# Nanobody variants against the RPRD1A CID domain

The target is the CID domain of human Regulation of nuclear pre-mRNA domain-containing protein 1A (RPRD1A).

Target sequence: SAFSEAALEKKLSELSNSQQSVQTLSLWLIHHRKHSRPIVTVWERELRKAKPNRKLTFLYLANDVIQNSKRKGPEFTKDFAPVIVEAFKHVSSETDESCKKHLGRVLSIWEERSVYENDVLEQLKQALYGDK

Starting nanobody, numbered sequentially along the chain: EVQLVESGGRLVRTGGSLRLSCAASGYTFSNYDMGWFRQAPGKEREVVAAISSSGGSTWYADSVKGRFTISRDNAKNTVYLQMNSLKPEDTAVYYCARDLVFFGGEPFWLNPEYWGQGTQVTVSS

Predicted structure:
Amino acid sequence: SAFSEAALEKKLSELSNSQQSVQTLSLWLIHHRKHSRPIVTVWERELRKAKPNRKLTFLYLANDVIQNSKRKGPEFTKDFAPVIVEAFKHVSSETDESCKKHLGRVLSIWEERSVYENDVLEQLKQALYGDK
Amino acid sequence: EVQLVESGGRLVRTGGSLRLSCAASGYTFSNYDMGWFRQAPGKEREVVAAISSSGGSTWYADSVKGRFTISRDNAKNTVYLQMNSLKPEDTAVYYCARDLVFFGGEPFWLNPEYWGQGTQVTVSS
């Protein structure tokens, strides 16, 4: 279907914590990767509005898009980079201890697979663990 | 290097039983949730069962619930899948995988990347 910010906003409101829900939206987003910048903008705005128990699902969506889009082009990896550290910090601060475990697992995978360079990875670690 | 090696698949009759094993190496096995996936000919790979890093929580797909049991031995770096009351519909290549987590009471894939050759299970009618 055609991309619009309104369509994405609606799809994000329907996003659930199931694998199928995340993968379906991820595929649609990757199909529209030419619009990666407005996609990331809407994603970040809707993340901030989402209830705490939905915020981790938004980060799982971002992970799926970032990792699966790499073979198609760099658009999402590049456009998520300036917002992803603050998104980790936001979700970590808005949710409970189990959320930090889940975000830590994502970060470990990103480090292992070099999804981002060391400077971004270090900022992510600081965002997640830095108030110790 | 992360390696996952599945074994134990073979031809069995409907109603039969099998136990699959997955030997893991190259990482701290006890820190990771694990799952079993399967892929039947012409179908997408699907998660069948999952187990938390400690072994304290398990999950099963509805199609195998009550018939399959996932377990792990963290001292041996091994995950098991006990399959009872096998049906022809269980015919598939079975894979274990590391990169999934429990989320919302269900397994959630974090782009599993380390796949072995899998082990073929064939259930004859």
């Amino acid at each position: 279907s055609a991309f619009s910010e309104a369509a994405l906003e609606k799809k994000l409101s329907e996003l659930s914590n199931s694998q199928q829900s995340v993968q379906t939206l991820s595929l649609w987003l990757i199909h529209h990767r030419k619009h990666s910048r407005p996609i990331v903008t809407v994603w970040e705005r809707e993340l901030r509005k989402a209830k705490p128990n939905r915020k981790l699902t938004f980060l799982y969506l971002a992970n799926d898009v970032i990792q699966n889009s790499k073979r198609k082009g760099p658009e999402f990896t590049k456009d998520f980079a300036p917002v992803i550290v603050e998104a980790f910090k936001h979700v970590s601060s808005e949710t409970d201890e189990s959320c930090k475990k889940h975000l830590g697992r994502v970060l470990s995978i990103w480090e292992e697979r070099s999804v981002y360079e060391n400077d971004v990875l270090e900022q992510l670690k600081q965002a997640l663990y830095g108030d110790k | 290097e992360v390696q996952l090696v599945e074994s134990g698949g073979r031809l069995v009759r409907t109603g039969g039983s099998l136990r699959l094993s997955c030997a893991a190496s190259g990482y701290t096995f006890s820190n990771y949730d694990m799952g079993w996936f399967r892929q039947a000919p012409g179908k997408e790979r699907e998660v069948v069962a999952a187990i938390s890093s400690s072994g304290g929580s398990t999950w099963y797909a509805d199609s195998v619930k009550g018939r399959f049991t996932i377990s792990r031995d963290n001292a041996k770096n091994t995950v098991y899948l006990q399959m009872n009351s096998l049906k022809p519909e269980d015919t598939a290549v079975y894979y274990c995988a590391r990169d999934l987590v429990f989320f919302g009471g269900e397994p959630f894939w974090l782009n599993p990347e380390y796949w072995g050759q899998g082990t073929q299970v064939t259930v004859s009618s």

All structures here are computed, so every effect on binding is a prediction rather than a measurement.

## 1. F103Y

Q: Binder F103, in the CDR3 loop, rests against target N17, L56, T57 and Y60. Is the F103Y variant predicted to bind better than the starting design?

A: No, they are on par, so the start remains the reference, the best design so far. Tyrosine adds hydrogen bonding to target T57, but lost contacts at binder V101, F102 and L110 may offset it.

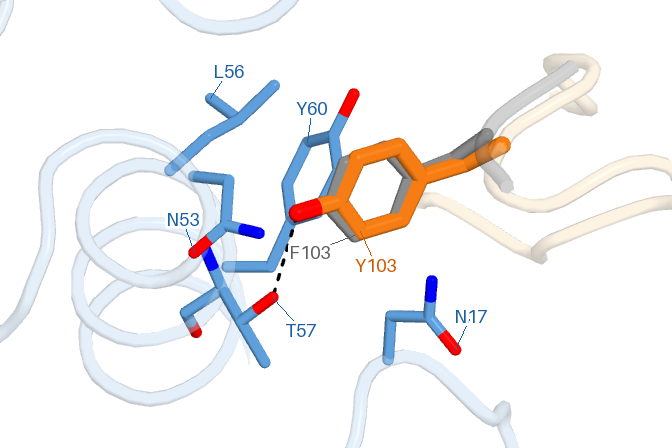
F103Y is shown with the old side chain gray, the new one orange, and target N17, L56, T57 and Y60 blue. The close-ups each come from a single predicted structure, whose polar contacts are dashed; a bond that most other predictions lack is treated as absent in the text.

## 2. W109T

Q: Binder W109 touches target Q19 and Q23, and its backbone hydrogen-bonds to Q19. W109T: keep or toss?

A: Keep; predicted binding improves, and this variant becomes the reference. Threonine gives up target Q23 but retains the Q19 contacts and adds a hydrogen bond there. A small hydroxyl-bearing side chain probably suits the glutamine amide better than a bulky indole.

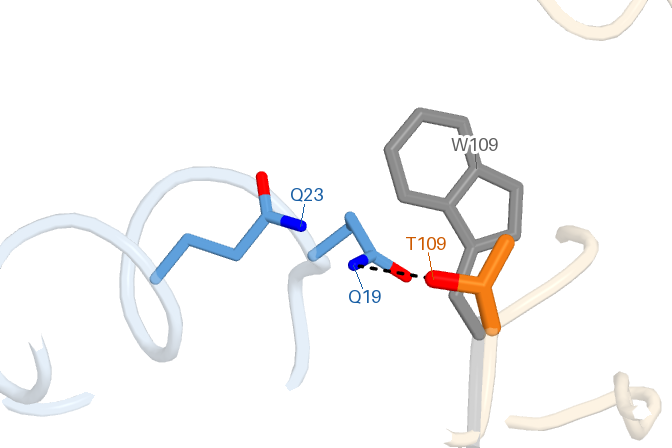
W109T is shown with target Q19 and Q23.

## 3. F103Y

Q: With T109 in place, binder F103 still meets target N17, L56, T57 and Y60. Is the F103Y variant a poorer binder than this reference?

A: Yes, it is predicted to be poorer. Tyrosine leaves target T57, reaches H102 and hydrogen-bonds to the backbone of N53, while binder F108 loses target Q19. Accommodating the hydroxyl may disturb the loop, at a cost that depends on the surrounding sequence.

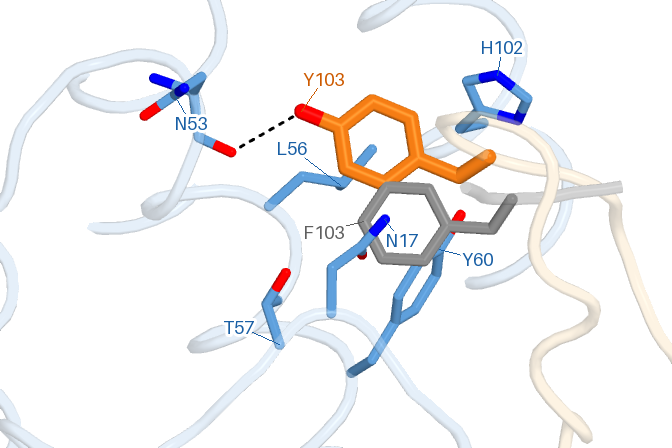
F103Y is shown with target N17, N53, L56, T57, Y60 and H102.

## 4. F102I+F108I

Q: Binder F102 grazes target H102, while binder F108 lies against target S18, Q19, V22 and Y60. Does F102I+F108I weaken binding?

A: No, predicted binding is slightly stronger, and both changes join the reference. I102 remains peripheral, and I108 meets target N17, S18 and Y60. Binder V101 also gains target Y60, hinting at a better-seated loop, though neither change can take sole credit.

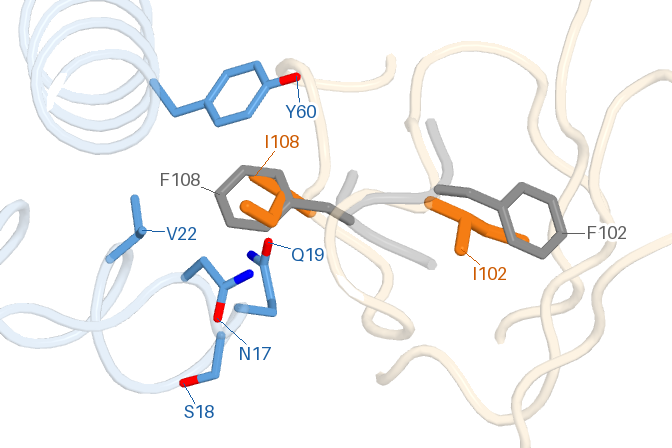
F102I+F108I is shown with target N17, S18, Q19, V22 and Y60.

## 5. E106H+N111Y

Q: Binder E106 touches target S18; binder N111 touches target Q67 and hydrogen-bonds to N63, N68 and, by its backbone, R113. Does E106H+N111Y bind better than the reference?

A: No, it is a poorer binder in the model. Histidine only skims target N17, and tyrosine loses the N63 bond while keeping the others. The ring may fit this polar patch badly, but either change could be responsible.

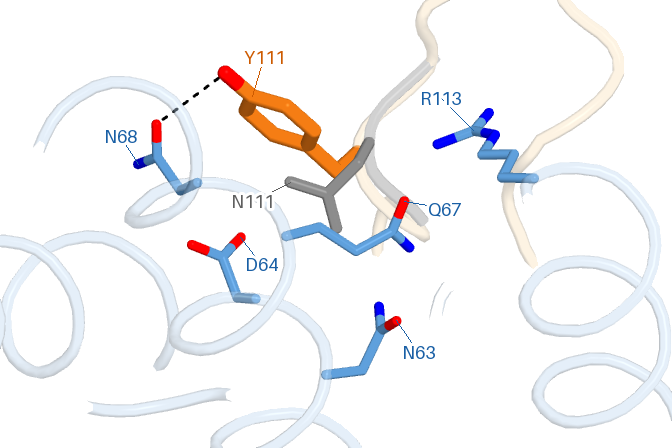
N111Y is shown with target N63, D64, Q67, N68 and R113.

## 6. G104S+L110R

Q: Binder G104 brushes target N17; binder L110 sits against target Y60 and I109, its backbone bonded to R113. G104S+L110R: keep or toss?

A: Toss; predicted binding worsens greatly. The binder cannot be placed reliably, so its new contacts are unknown. Forcing a charge onto a hydrophobic patch is a plausible cause, although losing glycine may also matter.

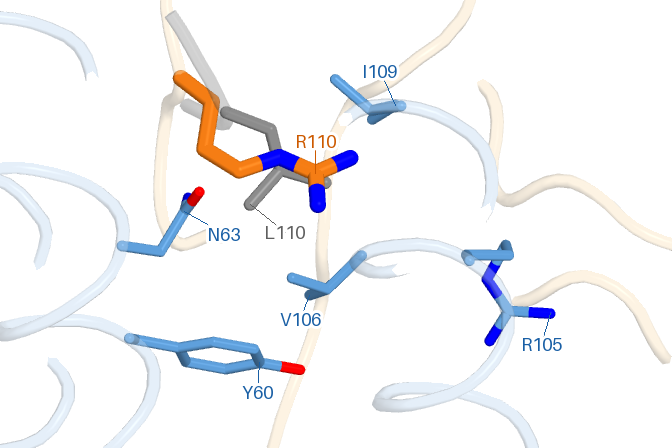
L110R is shown with target Y60, N63, R105, V106 and I109.

## 7. P107V

Q: Binder P107 makes only glancing contact with target Q19. Is the P107V variant a poorer binder than the reference?

A: No, it is predicted to be better and becomes the reference. V107 forms a backbone-to-backbone hydrogen bond with target Q19, and the backbone of binder N31 bonds to target R105. Valine supplies the backbone NH that proline lacks, which likely explains the gain.

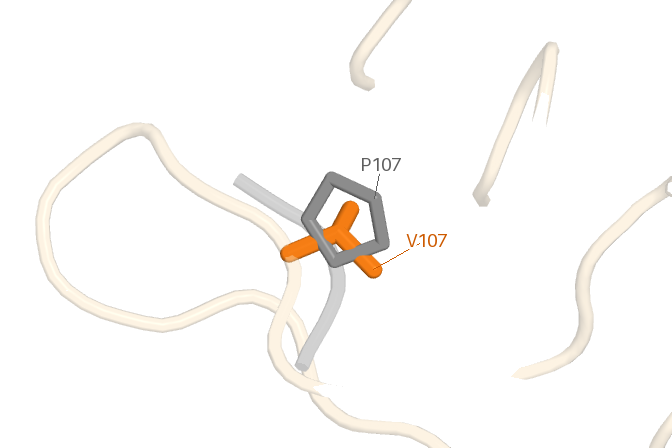
P107V is shown with no target residue near enough to draw.

## 8. F103I+G104T

Q: Binder F103 contacts target N17, L56 and Y60, and the backbones of F103 and G104 both hydrogen-bond to that asparagine. Does F103I+G104T weaken binding?

A: Yes, computed binding is weaker. Isoleucine touches only target Y60, and both backbone bonds disappear. These beta-branched residues may keep the loop from lying closely against target N17.

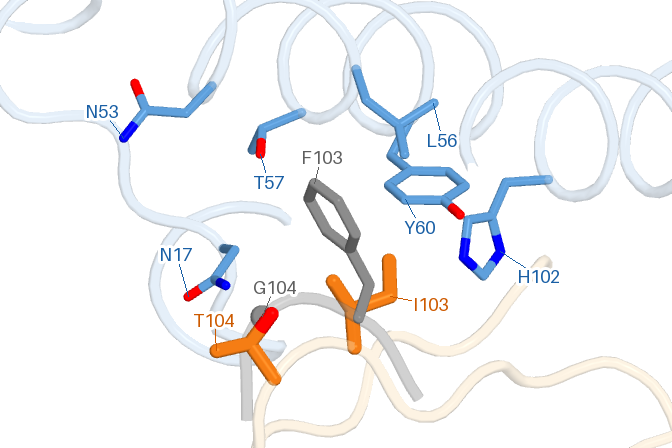
F103I+G104T is shown with target N17, L56 and Y60.

## 9. Y114N

Q: Binder Y114 just reaches target E112. Is the Y114N variant a better binder than the reference?

A: No, it is expected to be poorer. Asparagine finds no stable partner, and binder D99 loses its salt bridge to target R113. Since tyrosine makes so little contact, the effect is probably indirect.

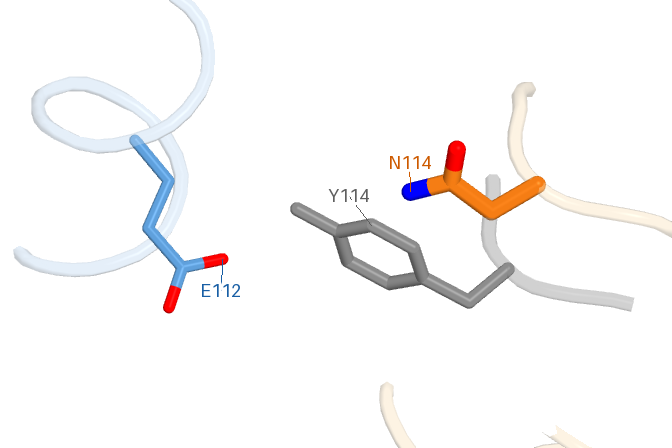
Y114N is shown with target E112.

## 10. I102P+E106G

Q: Binder I102 grazes target H102, and binder E106 rests on target N17 and S18. I102P+E106G: keep or toss?

A: Toss; modeled binding is far worse. Proline still grazes target H102, but glycine hardly reaches N17. Binder D99 loses its salt bridge, and binder V101 leaves target Y60. Stiffening one point while loosening another may reshape the loop.

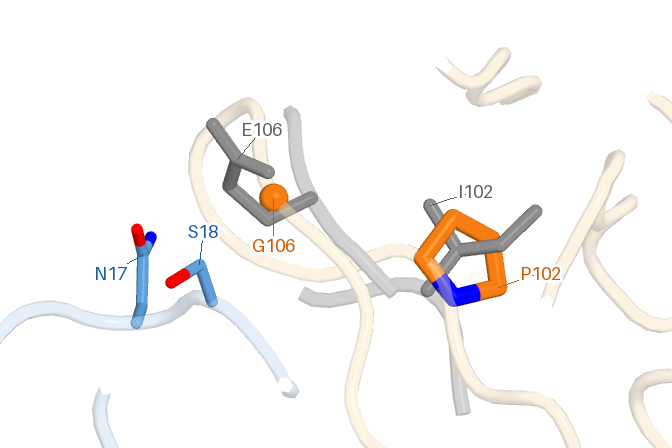
I102P+E106G is shown with target N17 and S18.

## 11. F103Y+E106T

Q: Binder F103 meets target N17, L56 and Y60, while binder E106 meets target N17 and S18. Is F103Y+E106T a poorer binder than the reference?

A: Yes, it is predicted to be poorer. Tyrosine adds target H102, threonine loses target S18, and binder positions 103 and 104 lose their backbone bonds to target N17. Those losses may outweigh the added contact.

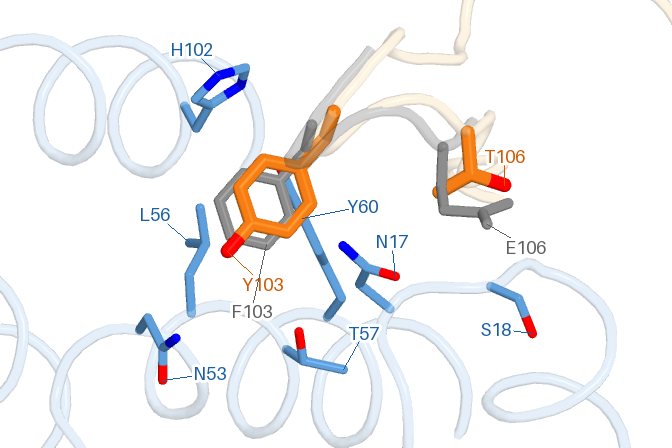
F103Y+E106T is shown with target N17, S18, L56, Y60 and H102.

## 12. Y114K

Q: Binder Y114 lightly touches target E112. Does Y114K weaken binding?

A: No, predicted binding is equivalent, and the reference stands. Despite its complementary charge, lysine makes no lasting contact with target E112, perhaps remaining in solvent.

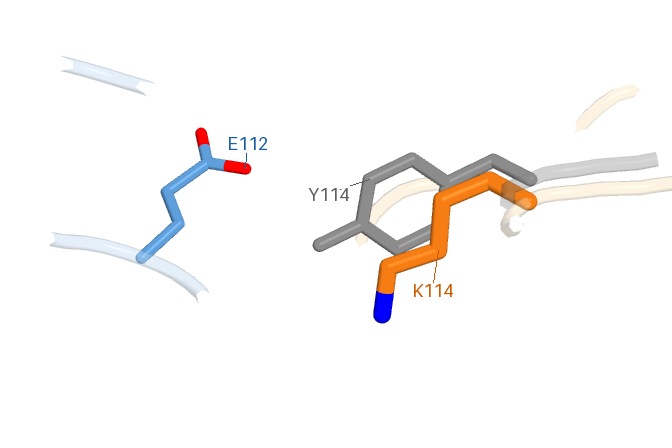
Y114K is shown with target E112.

## 13. F103I

Q: Binder F103 lies against target N17, L56 and Y60. Does F103I alone give a better binder than the reference?

A: No, it gives a far poorer one in the model. Isoleucine keeps the same partners, though binder G104 loses its backbone bond to target N17. The contacts do not explain so large a drop; a flat ring may simply fill this site better.

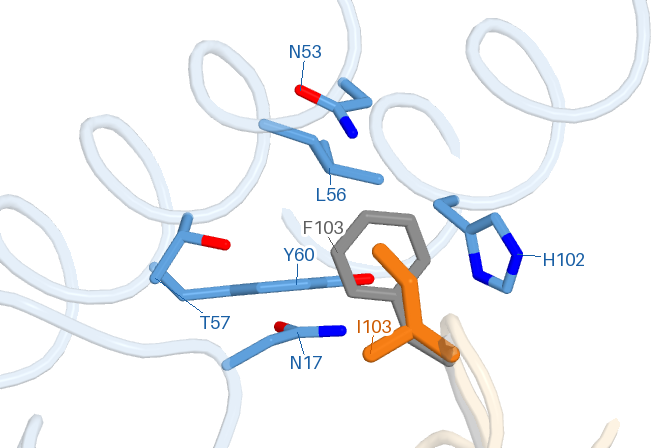
F103I is shown with target N17, L56 and Y60.

## 14. I108F+E113Y

Q: Binder I108 touches target N17 and Y60, and binder E113 forms a salt bridge with target R113. I108F+E113Y: keep or toss?

A: Toss; predicted binding worsens. Phenylalanine adds target S18 and V22, while tyrosine only brushes R113. Either crowding by the phenylalanine or the missing salt bridge could contribute.

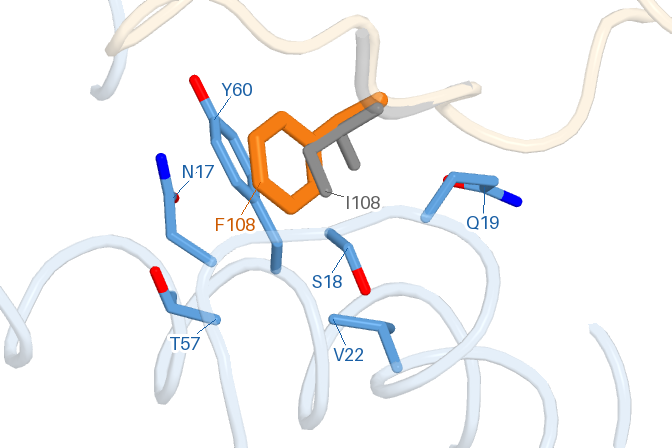
I108F is shown with target N17, S18, V22 and Y60.

## 15. E113Y

Q: Binder E113 lies along target R113 and pairs with its charge. Is the variant with only E113Y a poorer binder than the reference?

A: No, it is predicted to be equivalent, and the reference stands. Tyrosine leans on target R113 without a salt bridge. That bridge therefore seems dispensable, pointing to I108F as the likelier liability in variant 14.

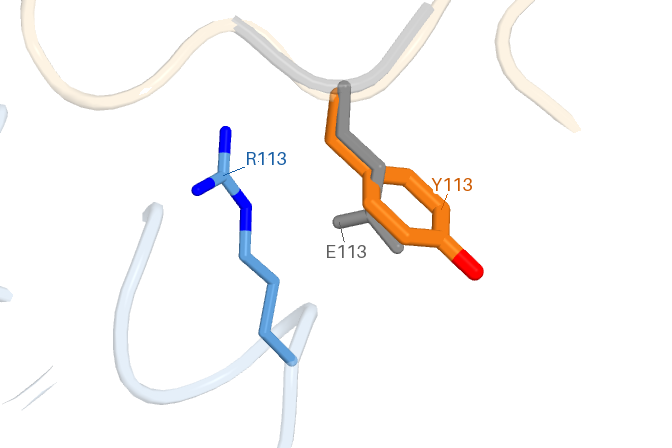
E113Y is shown with target R113.

## 16. I108V

Q: Binder I108 sits against target N17 and Y60. Does I108V weaken binding?

A: Yes, modeled binding is weaker. Valine keeps both partners and adds target V22, but binder F103 loses its packing against target N17 and Y60. Isoleucine may be the size that best supports that ring.

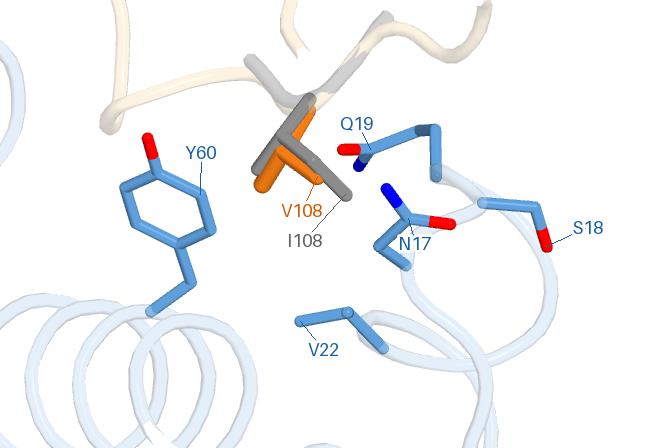
I108V is shown with target N17, V22 and Y60.

## 17. T109L+N111G

Q: Binder T109 hydrogen-bonds to target Q19, while the side chain of binder N111 engages target N63, Q67 and N68. Does T109L+N111G bind better than the reference?

A: No, the predictions are on par, and the reference stands. The side-chain hydrogen bonds vanish, but leucine still touches target Q19, and the backbone bonds to target Q19 and R113 survive. The backbone may matter most here, or the changes may offset each other.

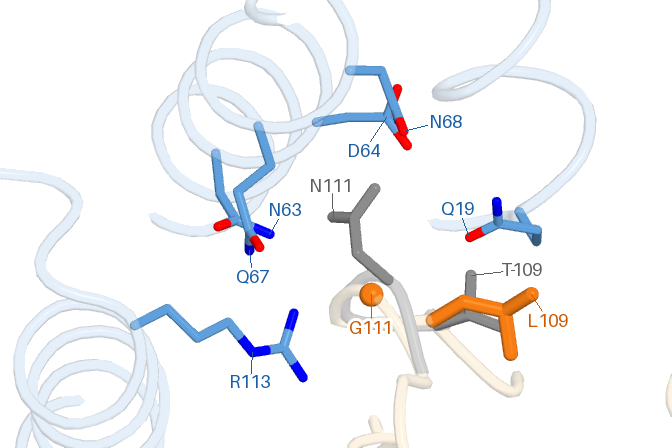
T109L+N111G is shown with target Q19, N63, Q67, N68 and R113.

## 18. Y114R

Q: Binder Y114 has only marginal contact with target E112. Y114R: keep or toss?

A: Either; predicted binding is about the same, so the reference keeps tyrosine. Arginine forms a salt bridge with target E112, but the cost of stripping water from both charges may cancel the benefit.

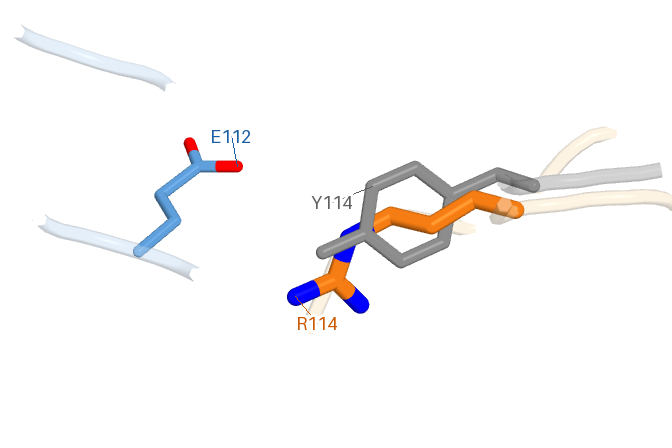
Y114R is shown with target E112.

## What this target wants from a binder

The best design is variant 7, which carries F102I+P107V+F108I+W109T and is predicted to bind far better than the start, with a confidently modeled interface.

Final sequence: EVQLVESGGRLVRTGGSLRLSCAASGYTFSNYDMGWFRQAPGKEREVVAAISSSGGSTWYADSVKGRFTISRDNAKNTVYLQMNSLKPEDTAVYYCARDLVIFGGEVITLNPEYWGQGTQVTVSS

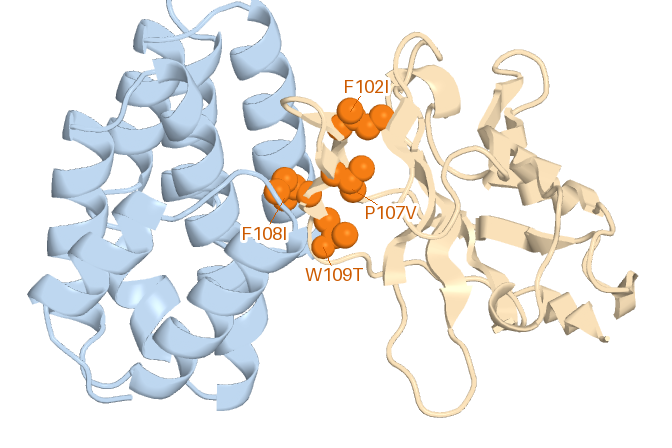
The final complex is shown with the target pale blue, the binder pale orange and the side chains that differ from the start as orange spheres.

The predictions favor a CDR3 that covers target L56, Y60 and I109 with well-fitted hydrophobic side chains. That means phenylalanine at binder position 103, isoleucine at 108 and probably leucine at 110, which is changed only as part of a pair.

They also favor backbone hydrogen bonds to target N17 and Q19, with binder G104, valine rather than proline at 107, and threonine rather than tryptophan at 109. Binder E106 and the salt bridge from binder D99 to target R113 look worth preserving, though no variant isolates them. Salt bridges from binder positions 113 and 114 bring no clear predicted gain.

The predictions disfavor isoleucine at binder position 103, valine and probably phenylalanine at 108, and asparagine at 114, while tyrosine at 103 is neutral at best. Among paired changes, G104S+L110R and I102P+E106G fare worst, which cautions against putting charge on the hydrophobic patch or disturbing the loop shape around binder F103.